A minibinder for a SpoU-type tRNA/rRNA methyltransferase domain

The starting design is a 69-residue helical minibinder that lies across loops and helix ends of a SpoU-type tRNA/rRNA methyltransferase domain-containing protein from the Bacteroidota/Chlorobiota group. All structures and outcomes here come from computation, and none reflects a measured affinity.

Target sequence: MKQLDSRHIPRVAPEDLAQVQRHPVCLVVENVRSAFNVGSMLRSADALRLDHVYLTGFSPPGDHRGVNKAALGAQDAVPWSHTRDTIDVLGSLKQRGYTLAAVEITDSPTDARRLPRADFPLALVVGNEVSGVDPKSLELCDLALELPQFGMKHSLNVAVAMGVVGYDVVRRWLELEPQSTAR

Starting design: DDDDDDELINAFFEGFDDAEWDKFFGPLLASGDDTYTQKISKFFDEIEDALDASDGDVDKARALIRALR

A model of the two together, with the target as the first chain:
């Protein structure tokens, strides 16, 4: 196995982004407090080729300098928007046929690796670092995706949880639709 | 990833409860739509400046933000 230098990994130039086939998975980032966490999630969204990142409420906009420190250019690669009201974004996504999936710890979690084709397109909804997804937003979600957690005293950082769950969801999509594989 | 940087940033934000955090943004909610994003960006400039000025001291950084509000 040979390690690749990151400079030799093929990349889509920002000006060609309209030509990229993106997976039918988006991300809603509600009231995330840390610009660093937002930047990290933009990097994950870019790596996963998500179709959009919705930064909502109190989340910083994707072009803020604190976000850029962690996003390392992903803010120019993945489509994003900044919207005051999360409920407006969620309502629009439902109207467009998106399944709304909260990334939360619940008593009725769904295993992302077993999602049916009918649950795509899918929106991942993450909330802030302290209280998670706003209860009004959670009421609009169709399901909750949870990572198995084996530690008793620690929860995952929201950006880490988003990356792991997002990867499971995109991997599931590629299993259901092999012809959409970019490679 | 630098886990120490993530822990400091999380500790900074976790030191504000939801009521206090919402109070920082309450005046922004009264803004017109075309200025909302600019005002959010300005508050995050203040956060970045407070973190920089505090040299890793999250209690000092929080005190700076509270003094602005």
């Amino acid at each position: 196995m040979k390690q690749l230098d990151s400079r030799h990994i093929p990349r889509v130039a920002p000006e060609d982004l309209a030509q990229v086939q993106r997976h039918p998975v988006c991300l809603v980032v509600e009231n995330v407090r840390s610009a660093f966490n937002v930047g990290s999630m933009l990097r994950s969204a870019d790596a996963l080729r998500l179709d959009h990142v919705y930064l909502t409420g109190f989340s910083p906009p994707g072009d803020h300098r604190g976000v850029n420190k962690a996003a390392l250019g992903a803010q120019d690669a993945v489509p994003w928007s900044h919207t005051r009201d999360t409920i407006d974004v969620l309502g629009s996504l439902k109207q467009r046929g998106y399944t709304l999936a909260a990334v939360e710890i619940t008593d009725s979690p769904t295993d992302a690796r077993r999602l049916p084709r009918a649950d795509f397109p899918l929106a991942l909804v993450v909330g802030n670092e302290v209280s998670g997804v706003d209860p009004k937003s959670l009421e609009l979600c169709d399901l909750a995706l949870e990572l198995p957690q084996f530690g008793m005293k620690h929860s995952l950082n929201v950006a880490v949880a988003m990356g792991v769950v997002g990867y499971d969801v995109v991997r599931r999509w590629l299993e259901l639709e092999p012809q959409s594989t970019a490679r | 990833d630098d886990d120490d940087d993530d822990e400091l940033i999380n500790a900074f934000f976790e030191g504000f409860d939801d009521a206090e955090w919402d109070k920082f943004f309450g005046p922004l909610l009264a803004s017109g739509d075309d200025t909302y994003t600019q005002k959010i960006s300005k508050f995050f400039d203040e956060i970045e400046d407070a973190l920089d000025a505090s040299d890793g001291d999250v209690d000092k950084a929080r005190a700076l933000i509270r003094a602005l509000r």

Binder helix 1 rests on target S34 and F36, and binder F13, W21 and F44 gather around target R33. Helix 2 covers target F58. Helix 3 runs from target G57, H82 and R84 past P61 and H64, and binder D45, E48 and D49 form salt bridges with target R65 and K69. Each round mutates the binder and is compared with the baseline, the best design so far.

Round 1. D33Y, S41Y and D45A together give a large predicted loss. In the baseline, binder D33 pairs with target R84, S41 hydrogen-bonds through its backbone to target H64, and D45 engages target H64 and R65. The variant has no reliable placement. Removing acids opposite arginines is a plausible cause, but no mutation can be singled out.

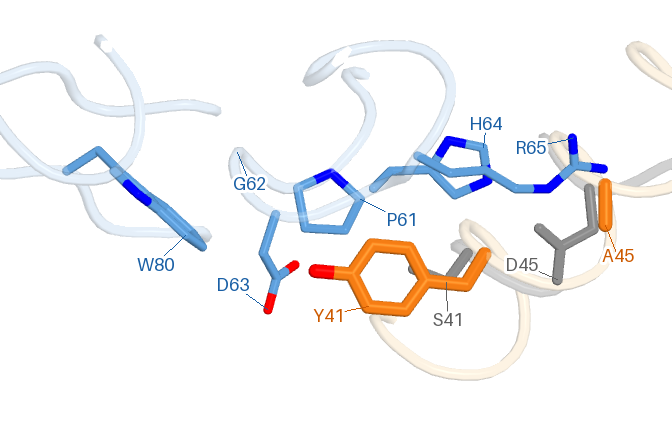
S41Y and D45A, overlaid on the earlier pose near target P61, H64 and R65, with old side chains gray, new ones orange and target residues blue. The close-ups each come from a single predicted structure, whose polar contacts are dashed; some don't hold up in repeat predictions, and the text doesn't count them.

Round 2. D18H, in helix 2, is predicted to be harmless but brings no gain, so the baseline stays. The aspartate forms a salt bridge with target R33 and a hydrogen bond with target S131, whereas histidine makes no lasting contact. These interactions appear dispensable.

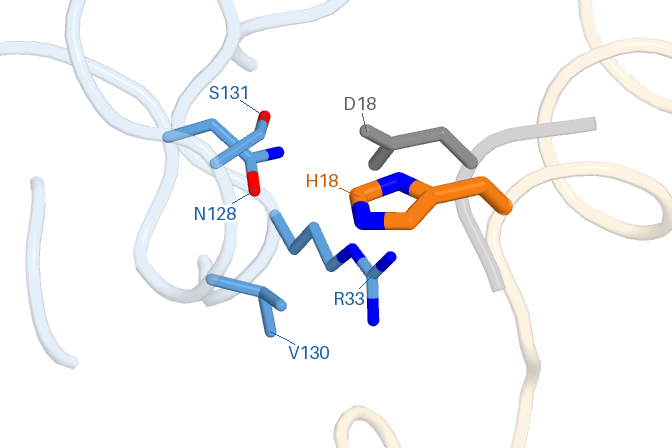
D18H beside target R33 and S131.

Round 3. S41T, in helix 3, leaves the prediction about level and is not kept. The bond to target H64 persists, as expected for one made by the binder's backbone. Elsewhere, binder Y36 gains hydrogen bonds to target H82 and T83, L29 meets target G57, and D18 loses target S131, with no net benefit.

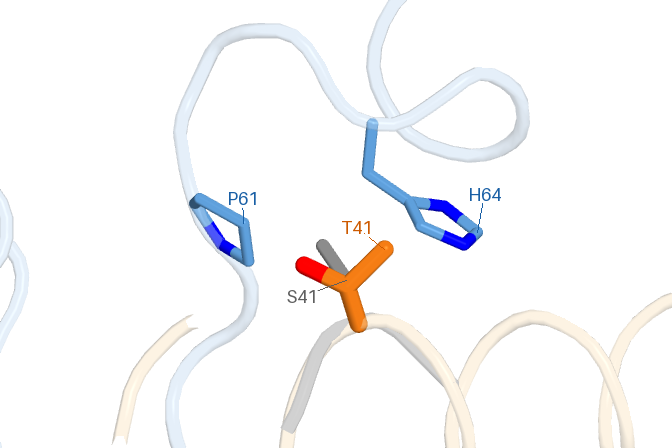
S41T beside target P61 and H64.

Round 4. D45W is predicted to be very harmful and is discarded. The aspartate hydrogen-bonds to target H64 and pairs with target R65, while the tryptophan variant finds no dependable pose. This polar site probably suits a small acid, although lost charge and added bulk cannot be told apart.

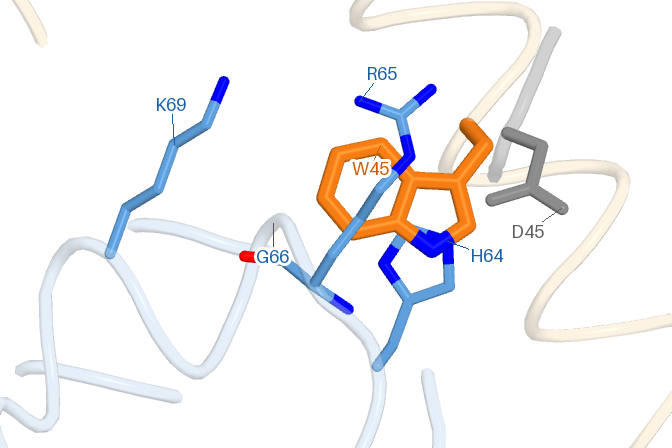
D45W, overlaid on the earlier pose among target H64, R65, G66 and K69.

Round 5. The combination of G15R, D33H and E48N produces a predicted loss, and the baseline stands. Binder position 15 has no stable contact before or after. Binder H33 gives up the salt bridge to target R84, and N48 only grazes target H64, where glutamate lay against target R65 and G66 and paired with K69. The binder shifts, and its F16 and D18 lose their bonds to target R33. The missing acids may be responsible, but their effects are not separated.

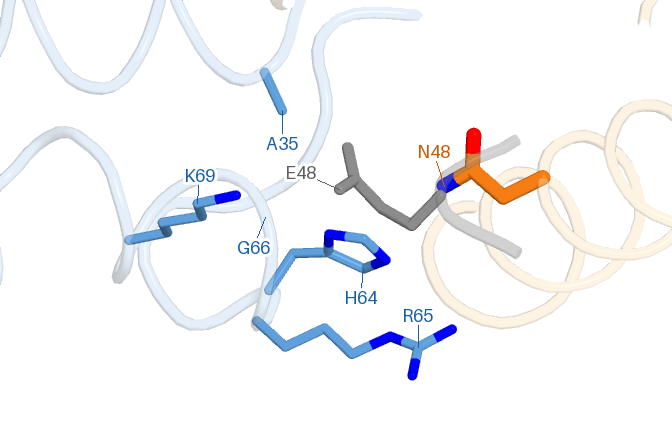
E48N near target H64, R65, G66 and K69.

Round 6. D22N, Y36I and E48R cause a large predicted loss and are dropped. Binder D22 only brushes target F58, but Y36 lies against target G57, H82 and R84, and E48 pairs with target K69. No credible pose remains. Arginine facing basic residues and removal of the aromatic ring are both possible causes.

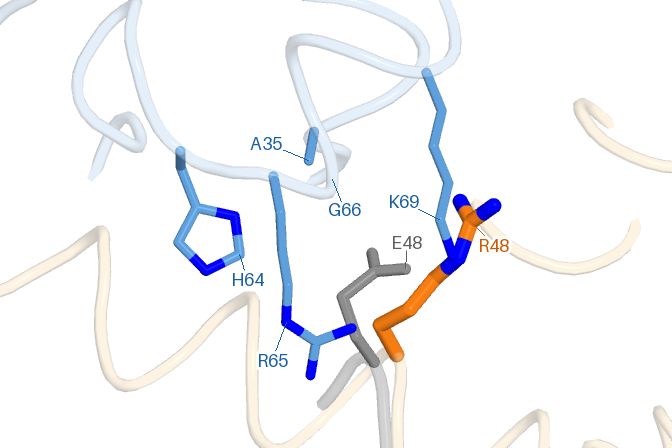
E48R, overlaid on the earlier pose near target R65, G66 and K69.

Round 7. F25I, in helix 2, is predicted to be helpful and becomes the baseline. Both side chains pack against target F58, and the only other change is that binder D18 loses its bond to target S131. The contacts do not explain the gain, though the smaller, branched residue may fit the target's ring better.

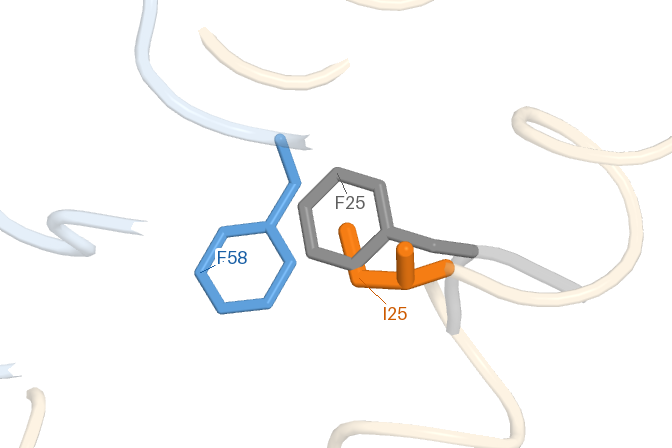
F25I beside target F58.

Round 8. Y36M, in helix 3, is predicted to be harmful and is not kept. Tyrosine hydrogen-bonds to the backbone of target G57 and rests on target H82 and R84. Methionine retains only R84, and a new contact between binder F44 and target A35 does not compensate. A flexible chain probably covers this patch less well than a flat ring.

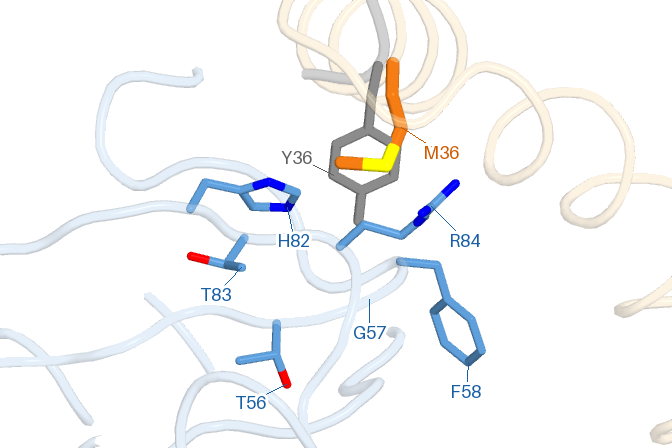
Y36M among target G57, H82 and R84.

Round 9. With T37H the result is a predicted loss, so threonine stays. It packs against target P61 and H82 and hydrogen-bonds to H82, whereas histidine keeps only the packing on H82. The spot seems to suit a compact side chain with a hydroxyl.

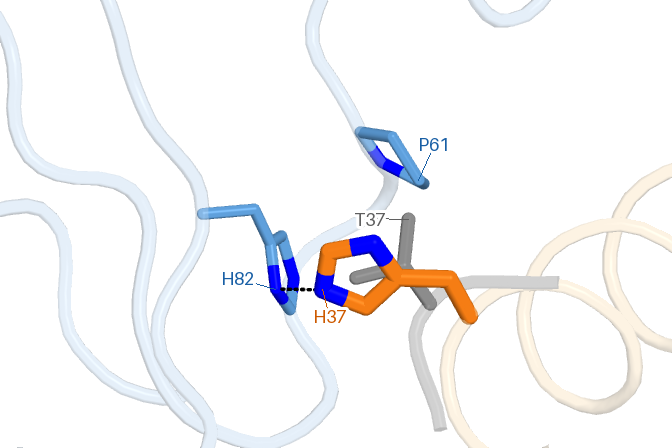
T37H beside target P61 and H82.

Round 10. I9E, in helix 1, brings a predicted gain and is carried forward. Isoleucine simply packs against target F36. Glutamate hydrogen-bonds to target S34 and the backbone of target F36, and binder Y36 regains its packing on target G57. The start of this target helix exposes polar groups, which probably suit a polar neighbor better than a hydrocarbon.

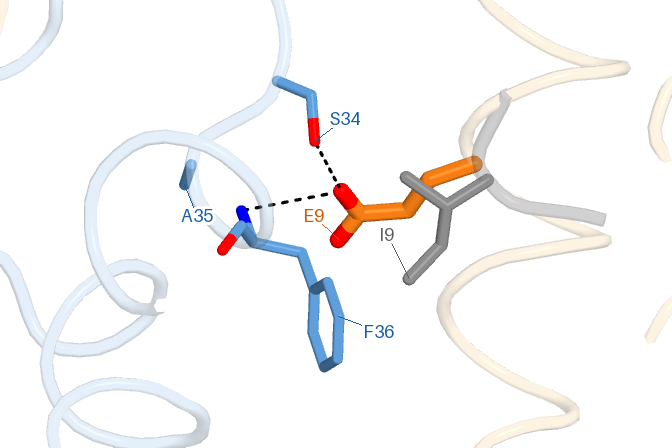
I9E beside target S34, A35 and F36.

Round 11. S41H is predicted to be harmless, with no advantage, and serine is retained. Histidine preserves the packing on target P61 and the backbone bond to target H64, and adds packing against H64. As with threonine, the side chain appears to matter little.

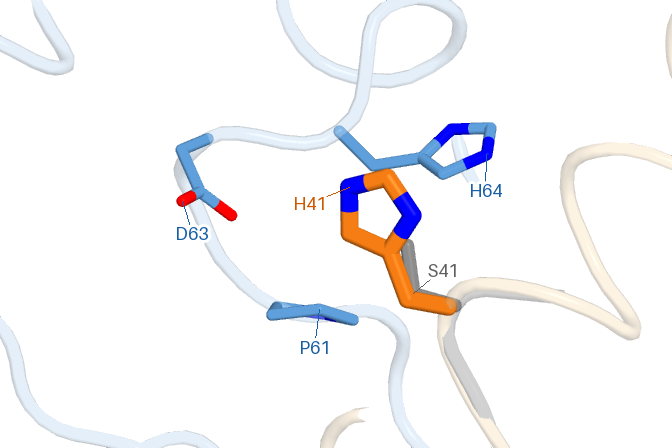
S41H near target P61, D63 and H64.

Round 12. E9Q makes little predicted difference, and the baseline keeps glutamate. Glutamine only skims target S34 and F36, without the hydrogen bonds, and binder D33 comes near the like-charged target D85. The gain in round 10 may therefore owe more to replacing isoleucine with a polar residue than to the charge or those particular bonds.

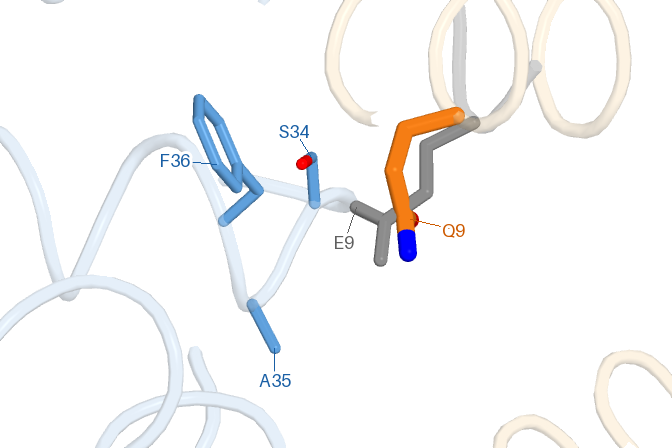
E9Q beside target S34, A35 and F36.

Round 13. W21Y, S31E and D33W are together predicted to be very harmful and are set aside. In the baseline, binder W21 spans target R33 and F58, while the S31 backbone and D33 side chain hold target R84. The variant cannot be placed with confidence. Every variant lacking binder D33 has fared worse, but always with other mutations, so its role is unproven.

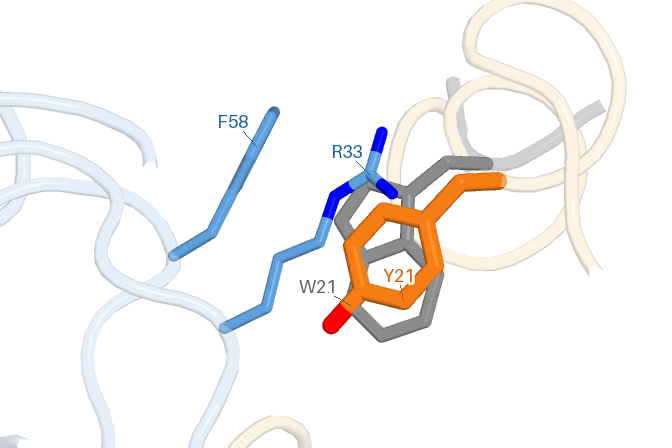
W21Y beside target R33 and F58.

Round 14. I25F, which reverses round 7, gives a predicted loss, and isoleucine remains. Either residue again packs against target F58. The preference thus holds with binder E9 present, although the contacts still offer no reason for it.

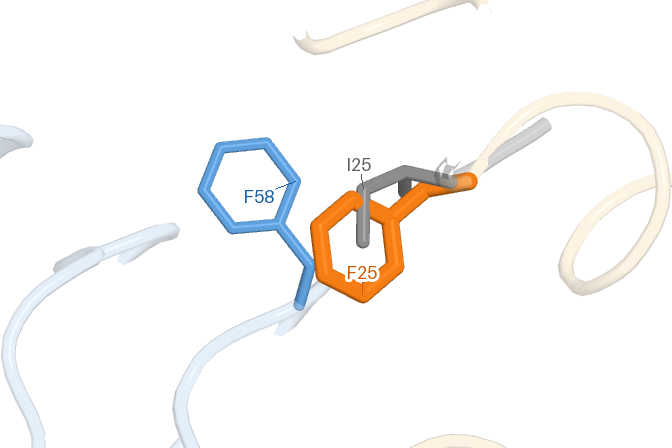
I25F beside target F58.

Round 15. F44Y, in helix 3, is predicted to be helpful and joins the baseline. The ring keeps its packing against target R33, P60 and H64, reaches target A35, and now hydrogen-bonds to the backbone of target R33. Binder E9 also gains contacts with target S34 and A35. The added hydroxyl probably satisfies a backbone polar group without disturbing the ring's fit.

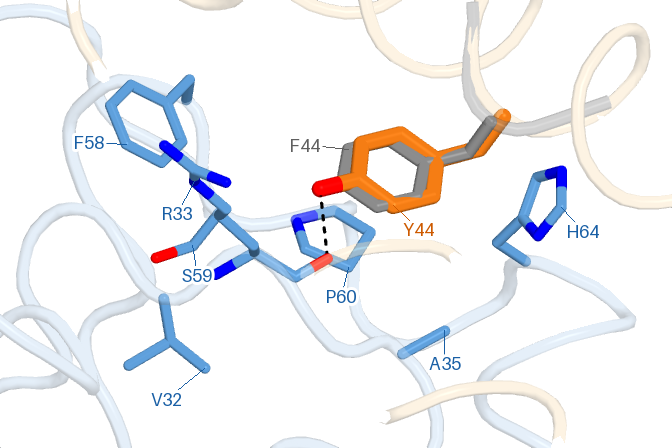
F44Y among target R33, A35, F58, P60 and H64.

Round 16. D18E is neutral in the prediction and is not adopted. The longer acid makes only glancing contact with target R33 and S131, so the salt bridge goes, as does the backbone bond from binder F16 to target R33. As in round 2, the bridge seems to contribute little.

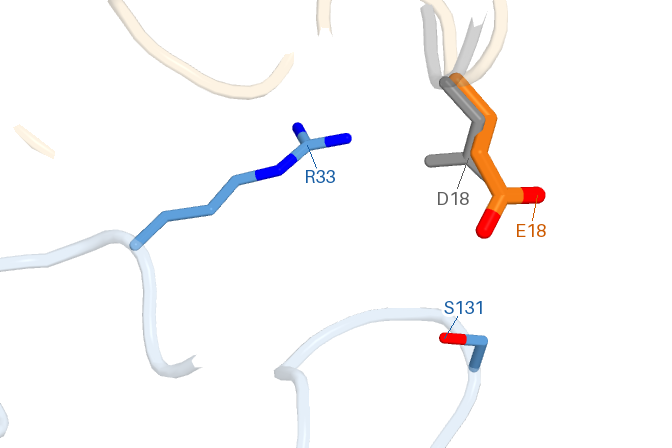
D18E near target R33 and S131.

Round 17. D6R, L29F and Y36F yield a predicted gain and form the new baseline. Binder R6 rests on target F36, as the aspartate did. Binder F29 packs against target G57, F58 and R84, which leucine scarcely reached. Binder F36 loses the tyrosine's hydrogen bonds but stays on target G57, H82 and R84. Elsewhere, binder D52 pairs with target R65 and I40 leaves target H82. Fuller aromatic coverage may explain the gain, but no mutation is tested alone.

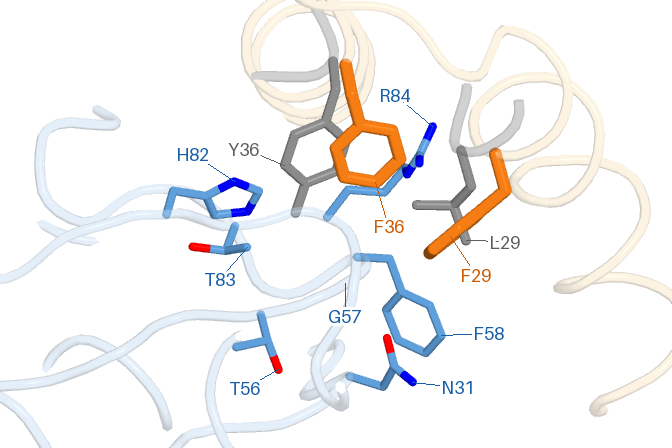
Y36F and L29F among target G57, F58, H82 and R84.

The best design overall is that of round 17, carrying D6R, I9E, F25I, L29F, Y36F and F44Y. It shows a large predicted gain over the start, and its interface is modelled with confidence.

Final design: DDDDDRELENAFFEGFDDAEWDKFIGPLFASGDDTFTQKISKFYDEIEDALDASDGDVDKARALIRALR

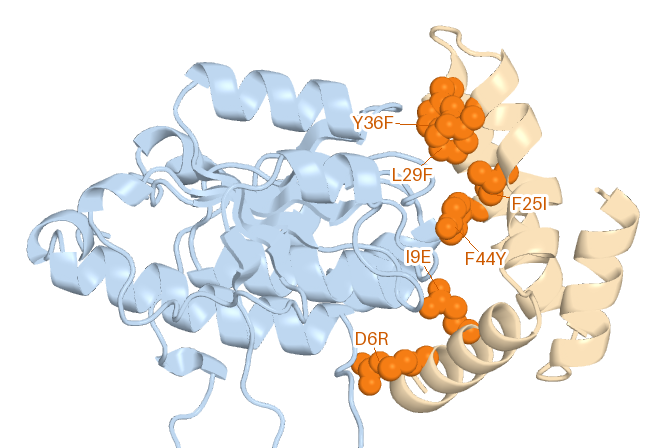
The final complex, with the target pale blue, the binder pale orange and side chains that differ from the start as orange spheres.

For this target, the predictions favor a binder that covers the patch around target G57, F58, H82 and R84 with hydrophobic side chains. Isoleucine is preferred to phenylalanine at binder position 25, and an aromatic ring to methionine at 36, where the hydroxyl seems optional. Phenylalanine at 29 belongs to the best combination. Threonine at 37 suits target P61 and H82. Around target R33, the predictions favor tyrosine at binder 44, alongside the retained F13 and W21, and near target S34 they favor glutamate or glutamine over isoleucine at binder 9.

The basic patch at target R65 and K69 appears to want acids, supplied by binder D45, E48, D49 and D52, although only position 45 is tested alone. Binder positions 18 and 41 tolerate each single substitution tried. The predictions argue against tryptophan at 45, histidine at 37 and, less certainly, removal of the acids at binder 33 and 48.